# A nanobody against a clostridial RCK N-terminal domain

The target was an RCK N-terminal domain-containing protein from Clostridia, and the sequence used may represent just one domain of it. The site was a largely helical surface with adjoining loops, where hydrophobic side chains lay among polar and charged ones.

Target sequence: MKIAVALGGEYADFLIGLLMEKKYKVTVIDPDKAFCEHLCASYNVNAVLGDPCRQFILEEAGIRNYDVILALGREDTDNFEICQMGRKVLGIKRSVCLVHNPRNAALFEELGVDRAVNLPMILAQAILGQKQEEGE

Starting nanobody (VHH): EVQLVESGGGLVQAGGSLRLSCAASGFTVSEYMMGWYRQAPGKQRVVVASILRSGSTAYANSVKGRFTISRDNAKNTVYLQMNSLKPEDTAVYYCARGFATRSDSERSWGQGTQVTVSS

Modelled complex:
């Protein structure tokens, strides 16, 4: 499985560790040089230094026709754009992103994001001891 | 100051066409993802179309093939061409910049433009 991981900082670091244990091929796109160097030192990953919200950066990242693109940024609109460029420009088969405003999750999926992870809902359910059973 | 002014709505018979305009000021439309939303009577506002900074577009399934979002960067304006209109397209239509962040989830919407499709 070939997976592109865009942004995410420490979320991405932890997730990449899990993905590498599964022996997936991982390409990381992040504008933070020190973070990219840290990931290359920690894992056998391909790290591309650049802003994944820019289409040129994603096109040069060598991720065309990958299986999954993960957009883990702090801004919902940025994550949406990364997902859409991955699916519509790069032929990536599945898009998944974080959503920080709960109302955006359904909107993203209506516009073609394959999975919009509703972080505030998941966090609230974990804090309150509730399980996500209603299909958010 | 950021302003978005929707226009071009009206009353049209089913099967007809309308072209909506969204004139923007205070920012450059090509530097942002832009979207069209609609709100039918008694319903929540939902997204119908988006255009990325790159120019790539996406549509809700209910309008795909009938609606086309576009922009004219020289006029700083976003358009929604609506063809093959149906009574269920009746709504107030709004344009917006990006998606609302959690801190401004009650973003300022303009007045919108009414589209009424008669059967």
């Amino acid at each position: 499985m070939k997976i592109a991981v865009a942004l995410g900082g420490e979320y991405a670091d932890f997730l990449i560790g899990l993905l590498m244990e599964k022996k997936y091929k991982v390409t990381v796109i992040d504008p933070d040089k020190a973070f990219c160097e840290h990931l290359c030192a920690s894992y056998n990953v391909n790290a591309v230094l650049g802003d994944p919200c820019r289409q040129f950066i994603l096109e040069e990242a060598g991720i065309r026709n990958y299986d999954v693109i993960l957009a883990l940024g702090r801004e919902d609109t940025d994550n949406f754009e990364i997902c859409q460029m991955g699916r519509k420009v790069l032929g990536i088969k599945r898009s998944v992103c974080l959503v920080h405003n709960p109302r955006n999750a359904a909107l993203f999926e209506e516009l073609g994001v394959d999975r919009a992870v509703n972080l505030p809902m998941i966090l609230a359910q974990a804090i309150l001891g509730q399980k996500q059973e209603e299909g958010e | 100051e950021v302003q978005l002014v929707e226009s071009g709505g009206g009353l049209v018979q089913a099967g007809g066409s309308l072209r909506l305009s969204c004139a923007a000021s205070g920012f450059t439309v090509s530097e942002y993802m832009m979207g069209w939303y609609r709100q039918a009577p008694g319903k929540q506002r939902v997204v119908v179309a988006s255009i990325l900074r790159s120019g790539s577009t996406a549509y809700a399934n209910s309008v795909k093939g009938r609606f086309t979002i576009s922009r004219d960067n020289a006029k700083n304006t976003v358009y929604l061409q609506m063809n093959s209109l149906k009574p269920e397209d009746t709504a107030v239509y709004y344009c917006a910049r990006g998606f609302a962040t959690r801190s401004d989830s009650e973003r300022s919407w303009g007045q919108g433009t009414q589209v009424t499709v008669s059967s």

Nothing was measured in the lab: the structures were predicted, and every effect was judged by computation. Numbering runs sequentially along each chain and follows no antibody scheme.

In the starting model, the binder's CDR3 laid Phe99 against target Phe80, Asn104, Leu107 and Phe108, and its backbone hydrogen-bonded to target Thr77, Asn101 and Asn104. Binder Met33 in CDR1 and Leu52 in CDR2 rested on target Phe80 and Glu81. Binder Arg53 formed a salt bridge with that glutamate, while the framework met target Leu107, Glu110 and Leu111.

## The base of CDR3 and the CDR2 loop

Once G98L was made in CDR3, the predicted interaction with the target was severely undermined. Binder Gly98 had only grazed target Thr77, and with leucine there the nanobody could not be placed reliably. There may be no room for a large side chain, or the loop may need a backbone conformation that glycine allows. The starting design was kept.

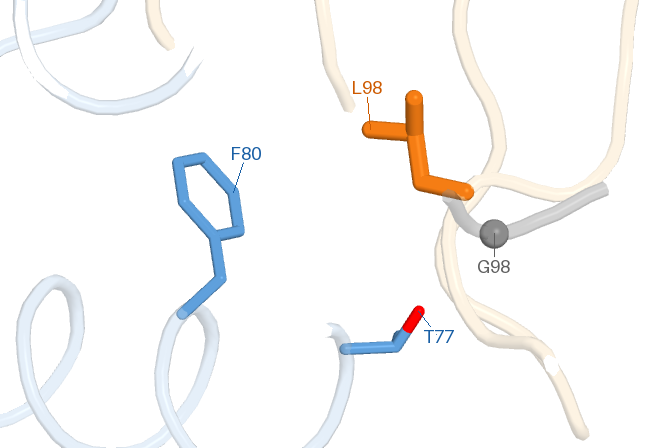
G98L near target Thr77 and Phe80, with the variant laid onto the earlier design's pose and the old side chain in gray, the new one in orange and target residues in blue. Each close-up shows one of several predicted models, with close polar atoms joined by dashes; a bond that most other predictions lack is treated as absent in the text.

In our computational screen, S54N in CDR2 was predicted to strengthen binding. The serine had hydrogen-bonded to target Gln55, and the asparagine kept a hydrogen bond while also packing against that residue. Its longer amide side chain probably reached the glutamine more comfortably. This variant became the best design so far.

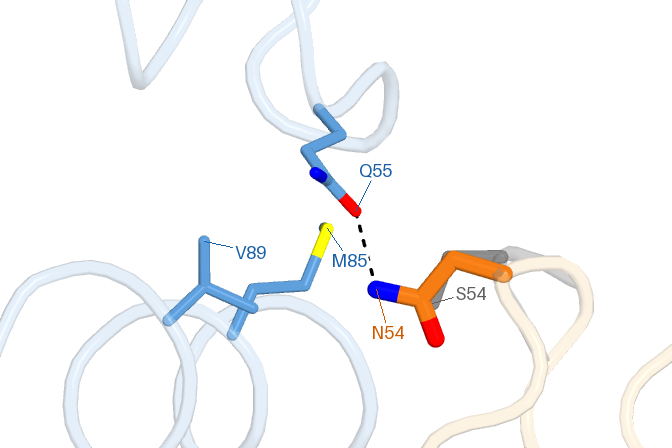
S54N with target Gln55, Met85 and Val89.

The binder with S50F, L52Y and R53I, all in CDR2, was expected to bind far less avidly than the best design so far. Binder Ser50 and Leu52 had sat against target Phe80, and binder Arg53 had paired with target Glu81 and hydrogen-bonded to the backbone of target Cys53. The variant gave no trustworthy complex. Crowding by the aromatic rings and loss of the salt bridge were both plausible causes, but they could not be separated. None of these mutations was kept.

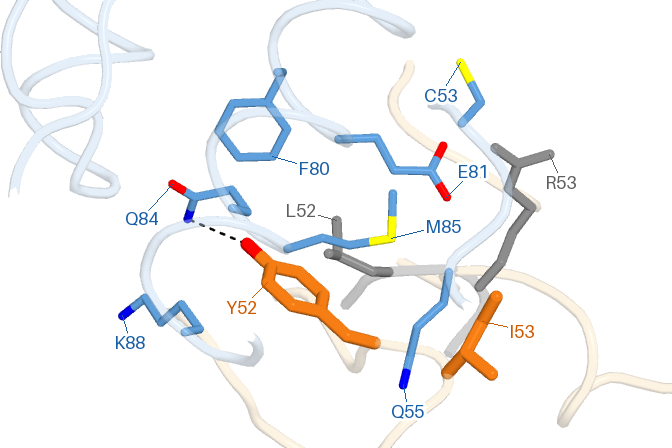
L52Y and R53I amid target residues including Cys53, Phe80, Glu81 and Gln84.

## CDR1 and the edges of the interface

With M33L in CDR1 and S56I in CDR2, the modelled interaction was strengthened. Binder Leu33 touched target Thr77, Phe80 and Glu81, just as methionine had. Binder Ser56 had scarcely reached the target, whereas Ile56 settled against target Met85, Lys88 and Val89. Binder Leu52 also picked up target Gln84, and binder Ser50 lost target Phe80. Methionine, valine and the aliphatic stem of lysine make a natural seat for isoleucine, so I suspect that contact helped, though neither mutation was tested alone. Both were carried forward.

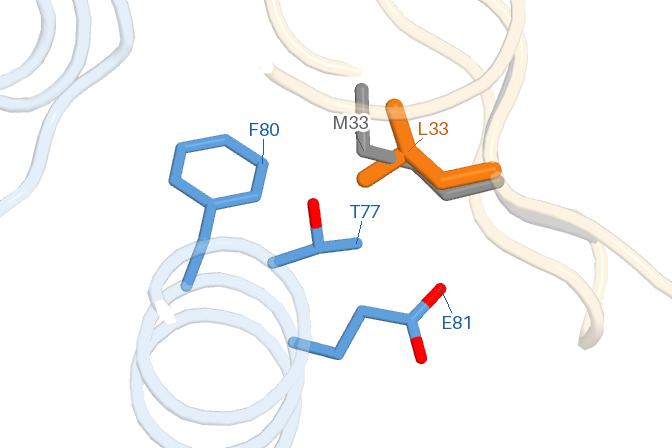
M33L with target Thr77, Phe80 and Glu81.

The combination of V29F in CDR1, T57A in CDR2 and D104G in CDR3 was predicted to improve binding. Position 29 had no persistent target contact before or after, and position 57 kept its backbone hydrogen bond to target Lys88. Binder Gly104 brushed target Asn101, where the aspartate had made no steady contact. Elsewhere, framework Tyr37 gained packing on target Leu107, while binder Leu33, Leu52 and Ala100 lost contacts with target Glu81, Gln84 and Asn101, respectively. These shifts did not clearly explain the gain. All three mutations entered the best design so far.

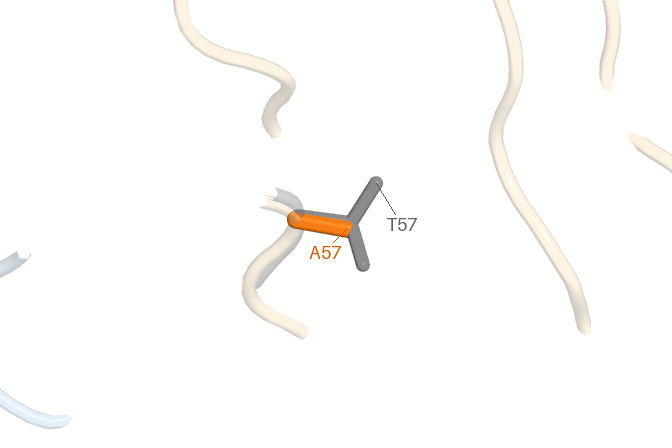
T57A, with no target residue near enough to be drawn.

## Around target Phe80 and along its helix

The binder with F99D in CDR3 was expected to bind much less avidly than the best design so far. Phe99 had lain among target Thr77, Phe80, Leu107, Phe108 and Leu111, but aspartate made only glancing contact with Thr77. The neighbouring binder residues 100 and 101 lost their backbone hydrogen bonds, and binder Arg102 came away from target His100. A short carboxylate is costly to bury in so hydrophobic a patch, and losing the ring seems to have loosened the adjoining loop. Phe99 was retained.

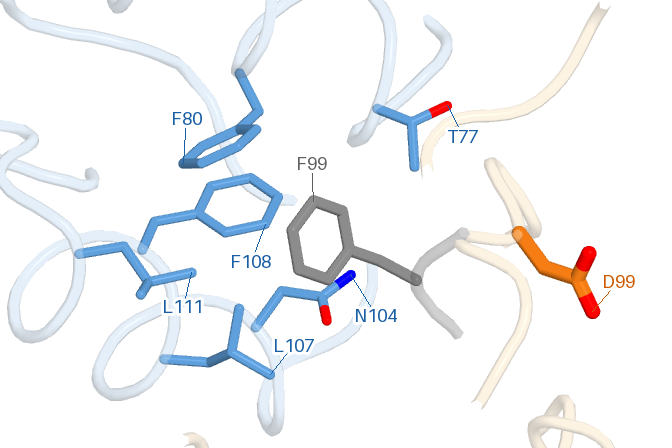
F99D with target Thr77, Phe80, Asn104, Leu107, Phe108 and Leu111.

After A57Q in CDR2, the predicted interaction stayed about as it was in the best design so far. The hydrogen bond to target Lys88 persisted, and binder Leu52 regained target Gln84. Position 57 bonded through its main chain, which probably explains why the longer side chain mattered so little. Alanine stayed.

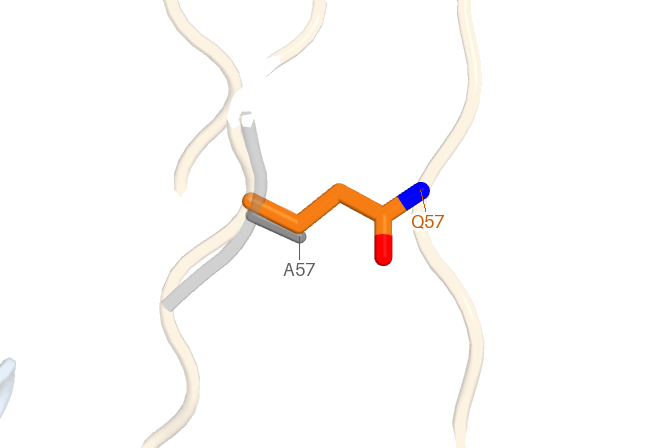
A57Q, with no target residue close enough to appear.

In the screen, L52F in CDR2 was predicted to weaken binding greatly. The leucine had fitted against target Phe80 and Glu81, and with phenylalanine no dependable binding mode emerged. Both side chains are hydrophobic, so size or shape was the likelier problem. That would also fit the earlier variant containing L52Y. The mutation was dropped.

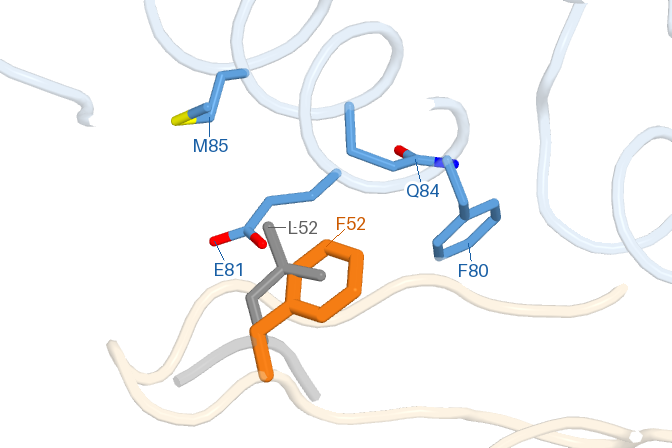
L52F with target Phe80, Glu81, Gln84 and Met85.

The binder carrying L33H in CDR1 and N54T in CDR2 was expected to bind less avidly than the best design so far. Binder Leu33 had packed against target Phe80, whereas histidine lay against target Thr77 instead. Binder Thr54 hardly reached target Gln55 and lacked the hydrogen bond that asparagine had made. Either the lost hydrophobic contact or the lost polar one could have been responsible, and neither mutation was kept.

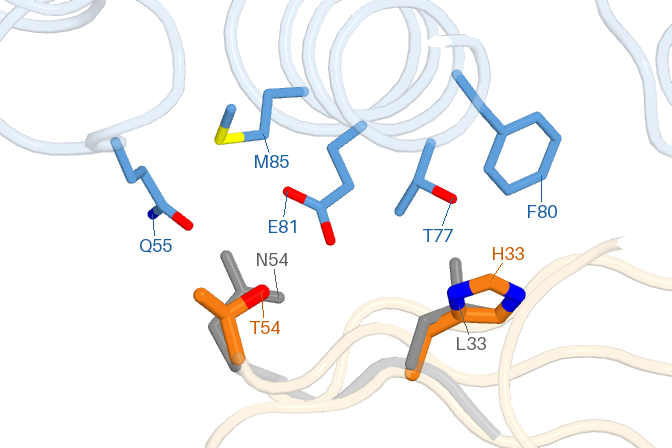
L33H and N54T with target Gln55, Thr77, Phe80, Glu81 and Met85.

Once F99V was made in CDR3, the computed interaction was undermined. Valine packed against target Asn104, Leu107 and Phe108 but gave up the ring's contacts with Thr77, Phe80 and Leu111. Binder Arg102 again lost target His100. The penalty was smaller than with aspartate, suggesting that a small hydrophobic residue suited the chemistry of this patch but could not span it. Phenylalanine remained.

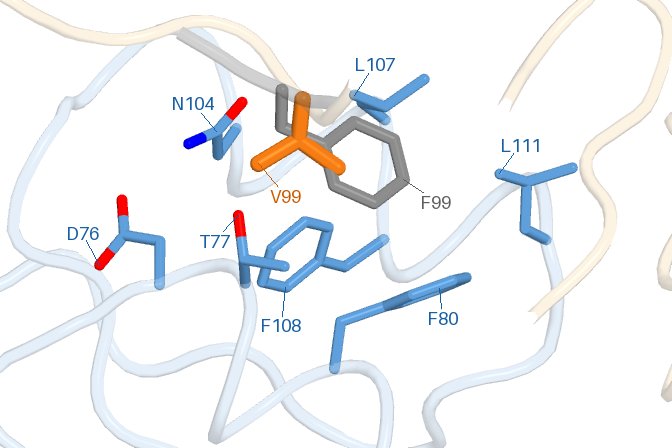
F99V among target residues including Thr77, Phe80, Asn104, Leu107, Phe108 and Leu111.

Together, R53K, I56D and A58L in CDR2 were predicted to weaken binding sharply. Binder Lys53 kept the salt bridge to target Glu81 and added packing and a backbone hydrogen bond there, but it brought its positive charge near target Arg54. Binder Asp56 held on to target Lys88 while losing Met85 and Val89. Binder Leu58 reached target Phe80, Gln84 and Lys88 as well as Leu111, which alanine had already touched, and binder Leu33 regained target Glu81. Charge repulsion, lost hydrophobic packing or crowding may have outweighed the added contacts. The variant was set aside.

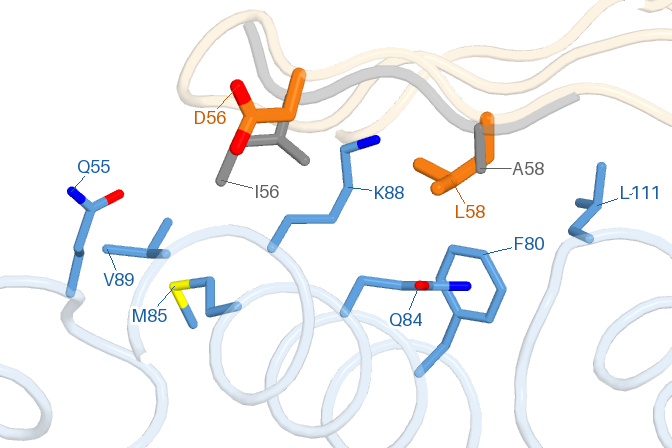
A58L and I56D with target residues including Phe80, Gln84, Met85, Lys88, Val89 and Leu111.

The binder with F99N in CDR3 was expected to bind far less avidly than the best design so far. In place of the ring's broad packing, asparagine only skimmed target Thr77 and Asn104. Binder Asn61, Ala100 and Thr101 lost their backbone hydrogen bonds, and a new bond from binder Arg107 to target Asn104 did not make up the difference. Asparagine is neutral, so charge alone was unlikely to explain the aspartate result, and the missing hydrophobic bulk fitted all three substitutions better. Phe99 stayed.

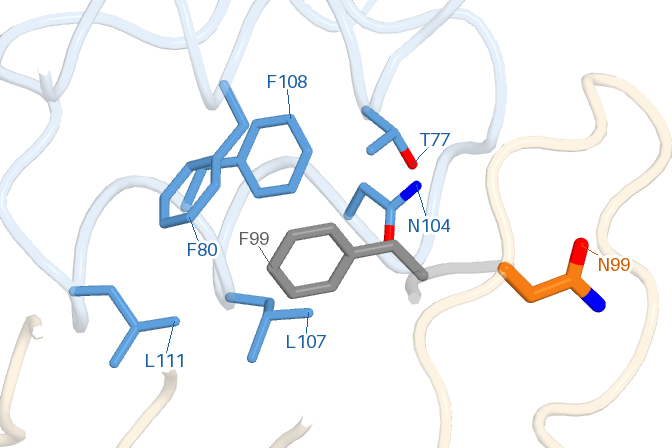
F99N with target Thr77, Phe80, Asn104, Leu107, Phe108 and Leu111.

## The polar rim and the CDR1 contact

When N54S and A57T in CDR2 and G104D in CDR3 restored the starting residues at those positions, the modelled interaction was weakened. Binder Ser54 now made only slight contact with target Gln55, without the hydrogen bond. Binder Thr57 kept the backbone bond to target Lys88. Binder Asp104 lost glycine's light touch on target Asn101, although binder Ala100 regained a backbone bond there. The result agreed with the earlier gains without showing which reversal mattered most, and the best design so far was unchanged.

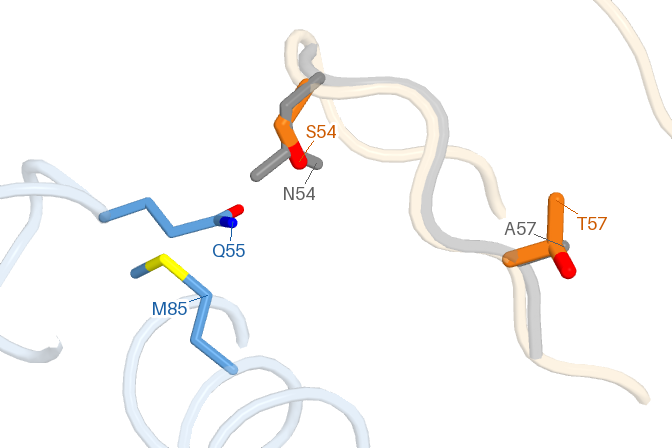
N54S and A57T with target Gln55 and Met85.

In our screen, L33I in CDR1 was predicted to leave binding essentially unchanged. Isoleucine traded leucine's contact with target Phe80 for packing on target Thr77 and Glu81. The position apparently accepted either aliphatic shape, so losing Phe80 was probably not the whole explanation for the variant containing L33H. Leucine was kept.

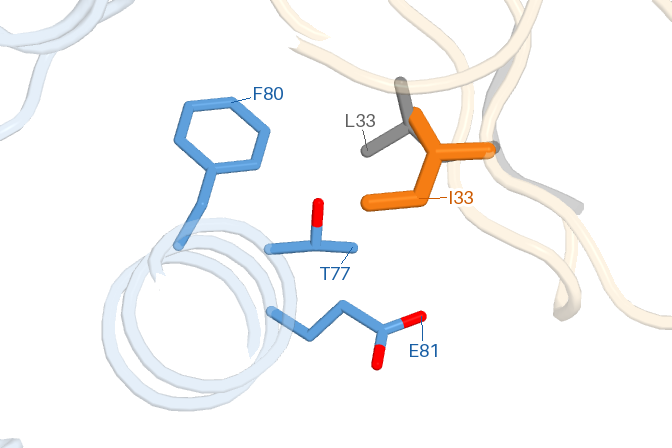
L33I with target Thr77, Phe80 and Glu81.

The binder with A100W in CDR3 was expected to bind more avidly than the best design so far. Alanine had offered only a backbone hydrogen bond to target Asn104. Tryptophan preserved it and packed against target Asn101, Arg103 and Asn104, while binder Gly104 gained a backbone bond to target Asn101. A flat indole can lie well against amides and arginine side chains, so it probably covered polar surface that alanine had left unused. The mutation was kept.

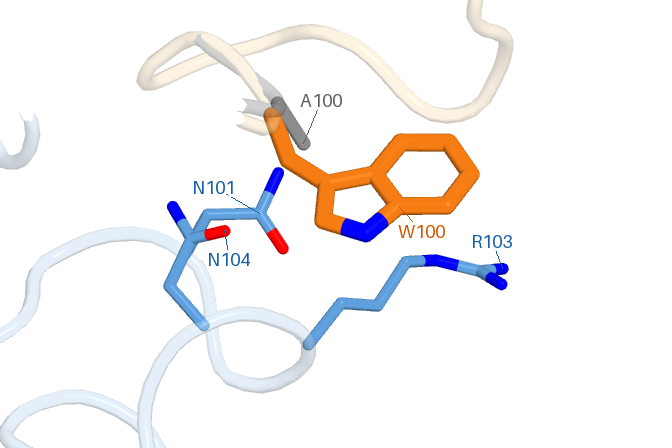
A100W with target Asn101, Arg103 and Asn104.

## The whole interface

The best design overall carried V29F, M33L, S54N, S56I, T57A, A100W and D104G. It was predicted to bind far better than the starting nanobody, and its interface was modelled with confidence.

Final sequence: EVQLVESGGGLVQAGGSLRLSCAASGFTFSEYLMGWYRQAPGKQRVVVASILRNGIAAYANSVKGRFTISRDNAKNTVYLQMNSLKPEDTAVYYCARGFWTRSGSERSWGQGTQVTVSS

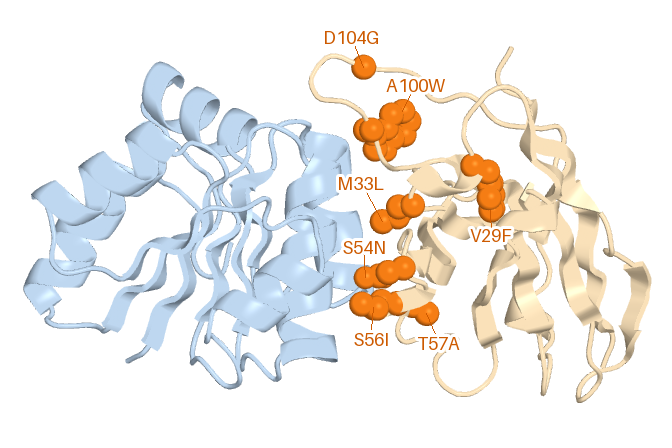
The whole final complex, with the target in pale blue, the binder in pale orange and the side chains that differ from the start as orange spheres.

In CDR3, the predictions favored a large hydrophobic ring at binder position 99, where phenylalanine spanned target Thr77, Phe80, Leu107, Phe108 and Leu111. They also favored tryptophan at 100, with the loop's backbone hydrogen-bonded to target Asn101 and Asn104. In CDR2, they preferred leucine at 52 against target Phe80 and Glu81, and asparagine at 54 for target Gln55.

Support for hydrophobic Ile56 against target Met85 and Val89, and for Arg53 opposite target Glu81, came only from combined mutations, as did that for binder Phe29, Ala57 and Gly104. Binder position 33 accepted leucine or isoleucine, and position 57 alanine or glutamine. The framework contacts with target Leu107, Glu110 and Leu111 were present in the final model but were never tested by mutation.

The predictions argued against small or polar residues at binder position 99, an aromatic ring at 52 and leucine in place of Gly98. Less directly, they also disfavored a negative charge at 56 and extra bulk at 50 or 58.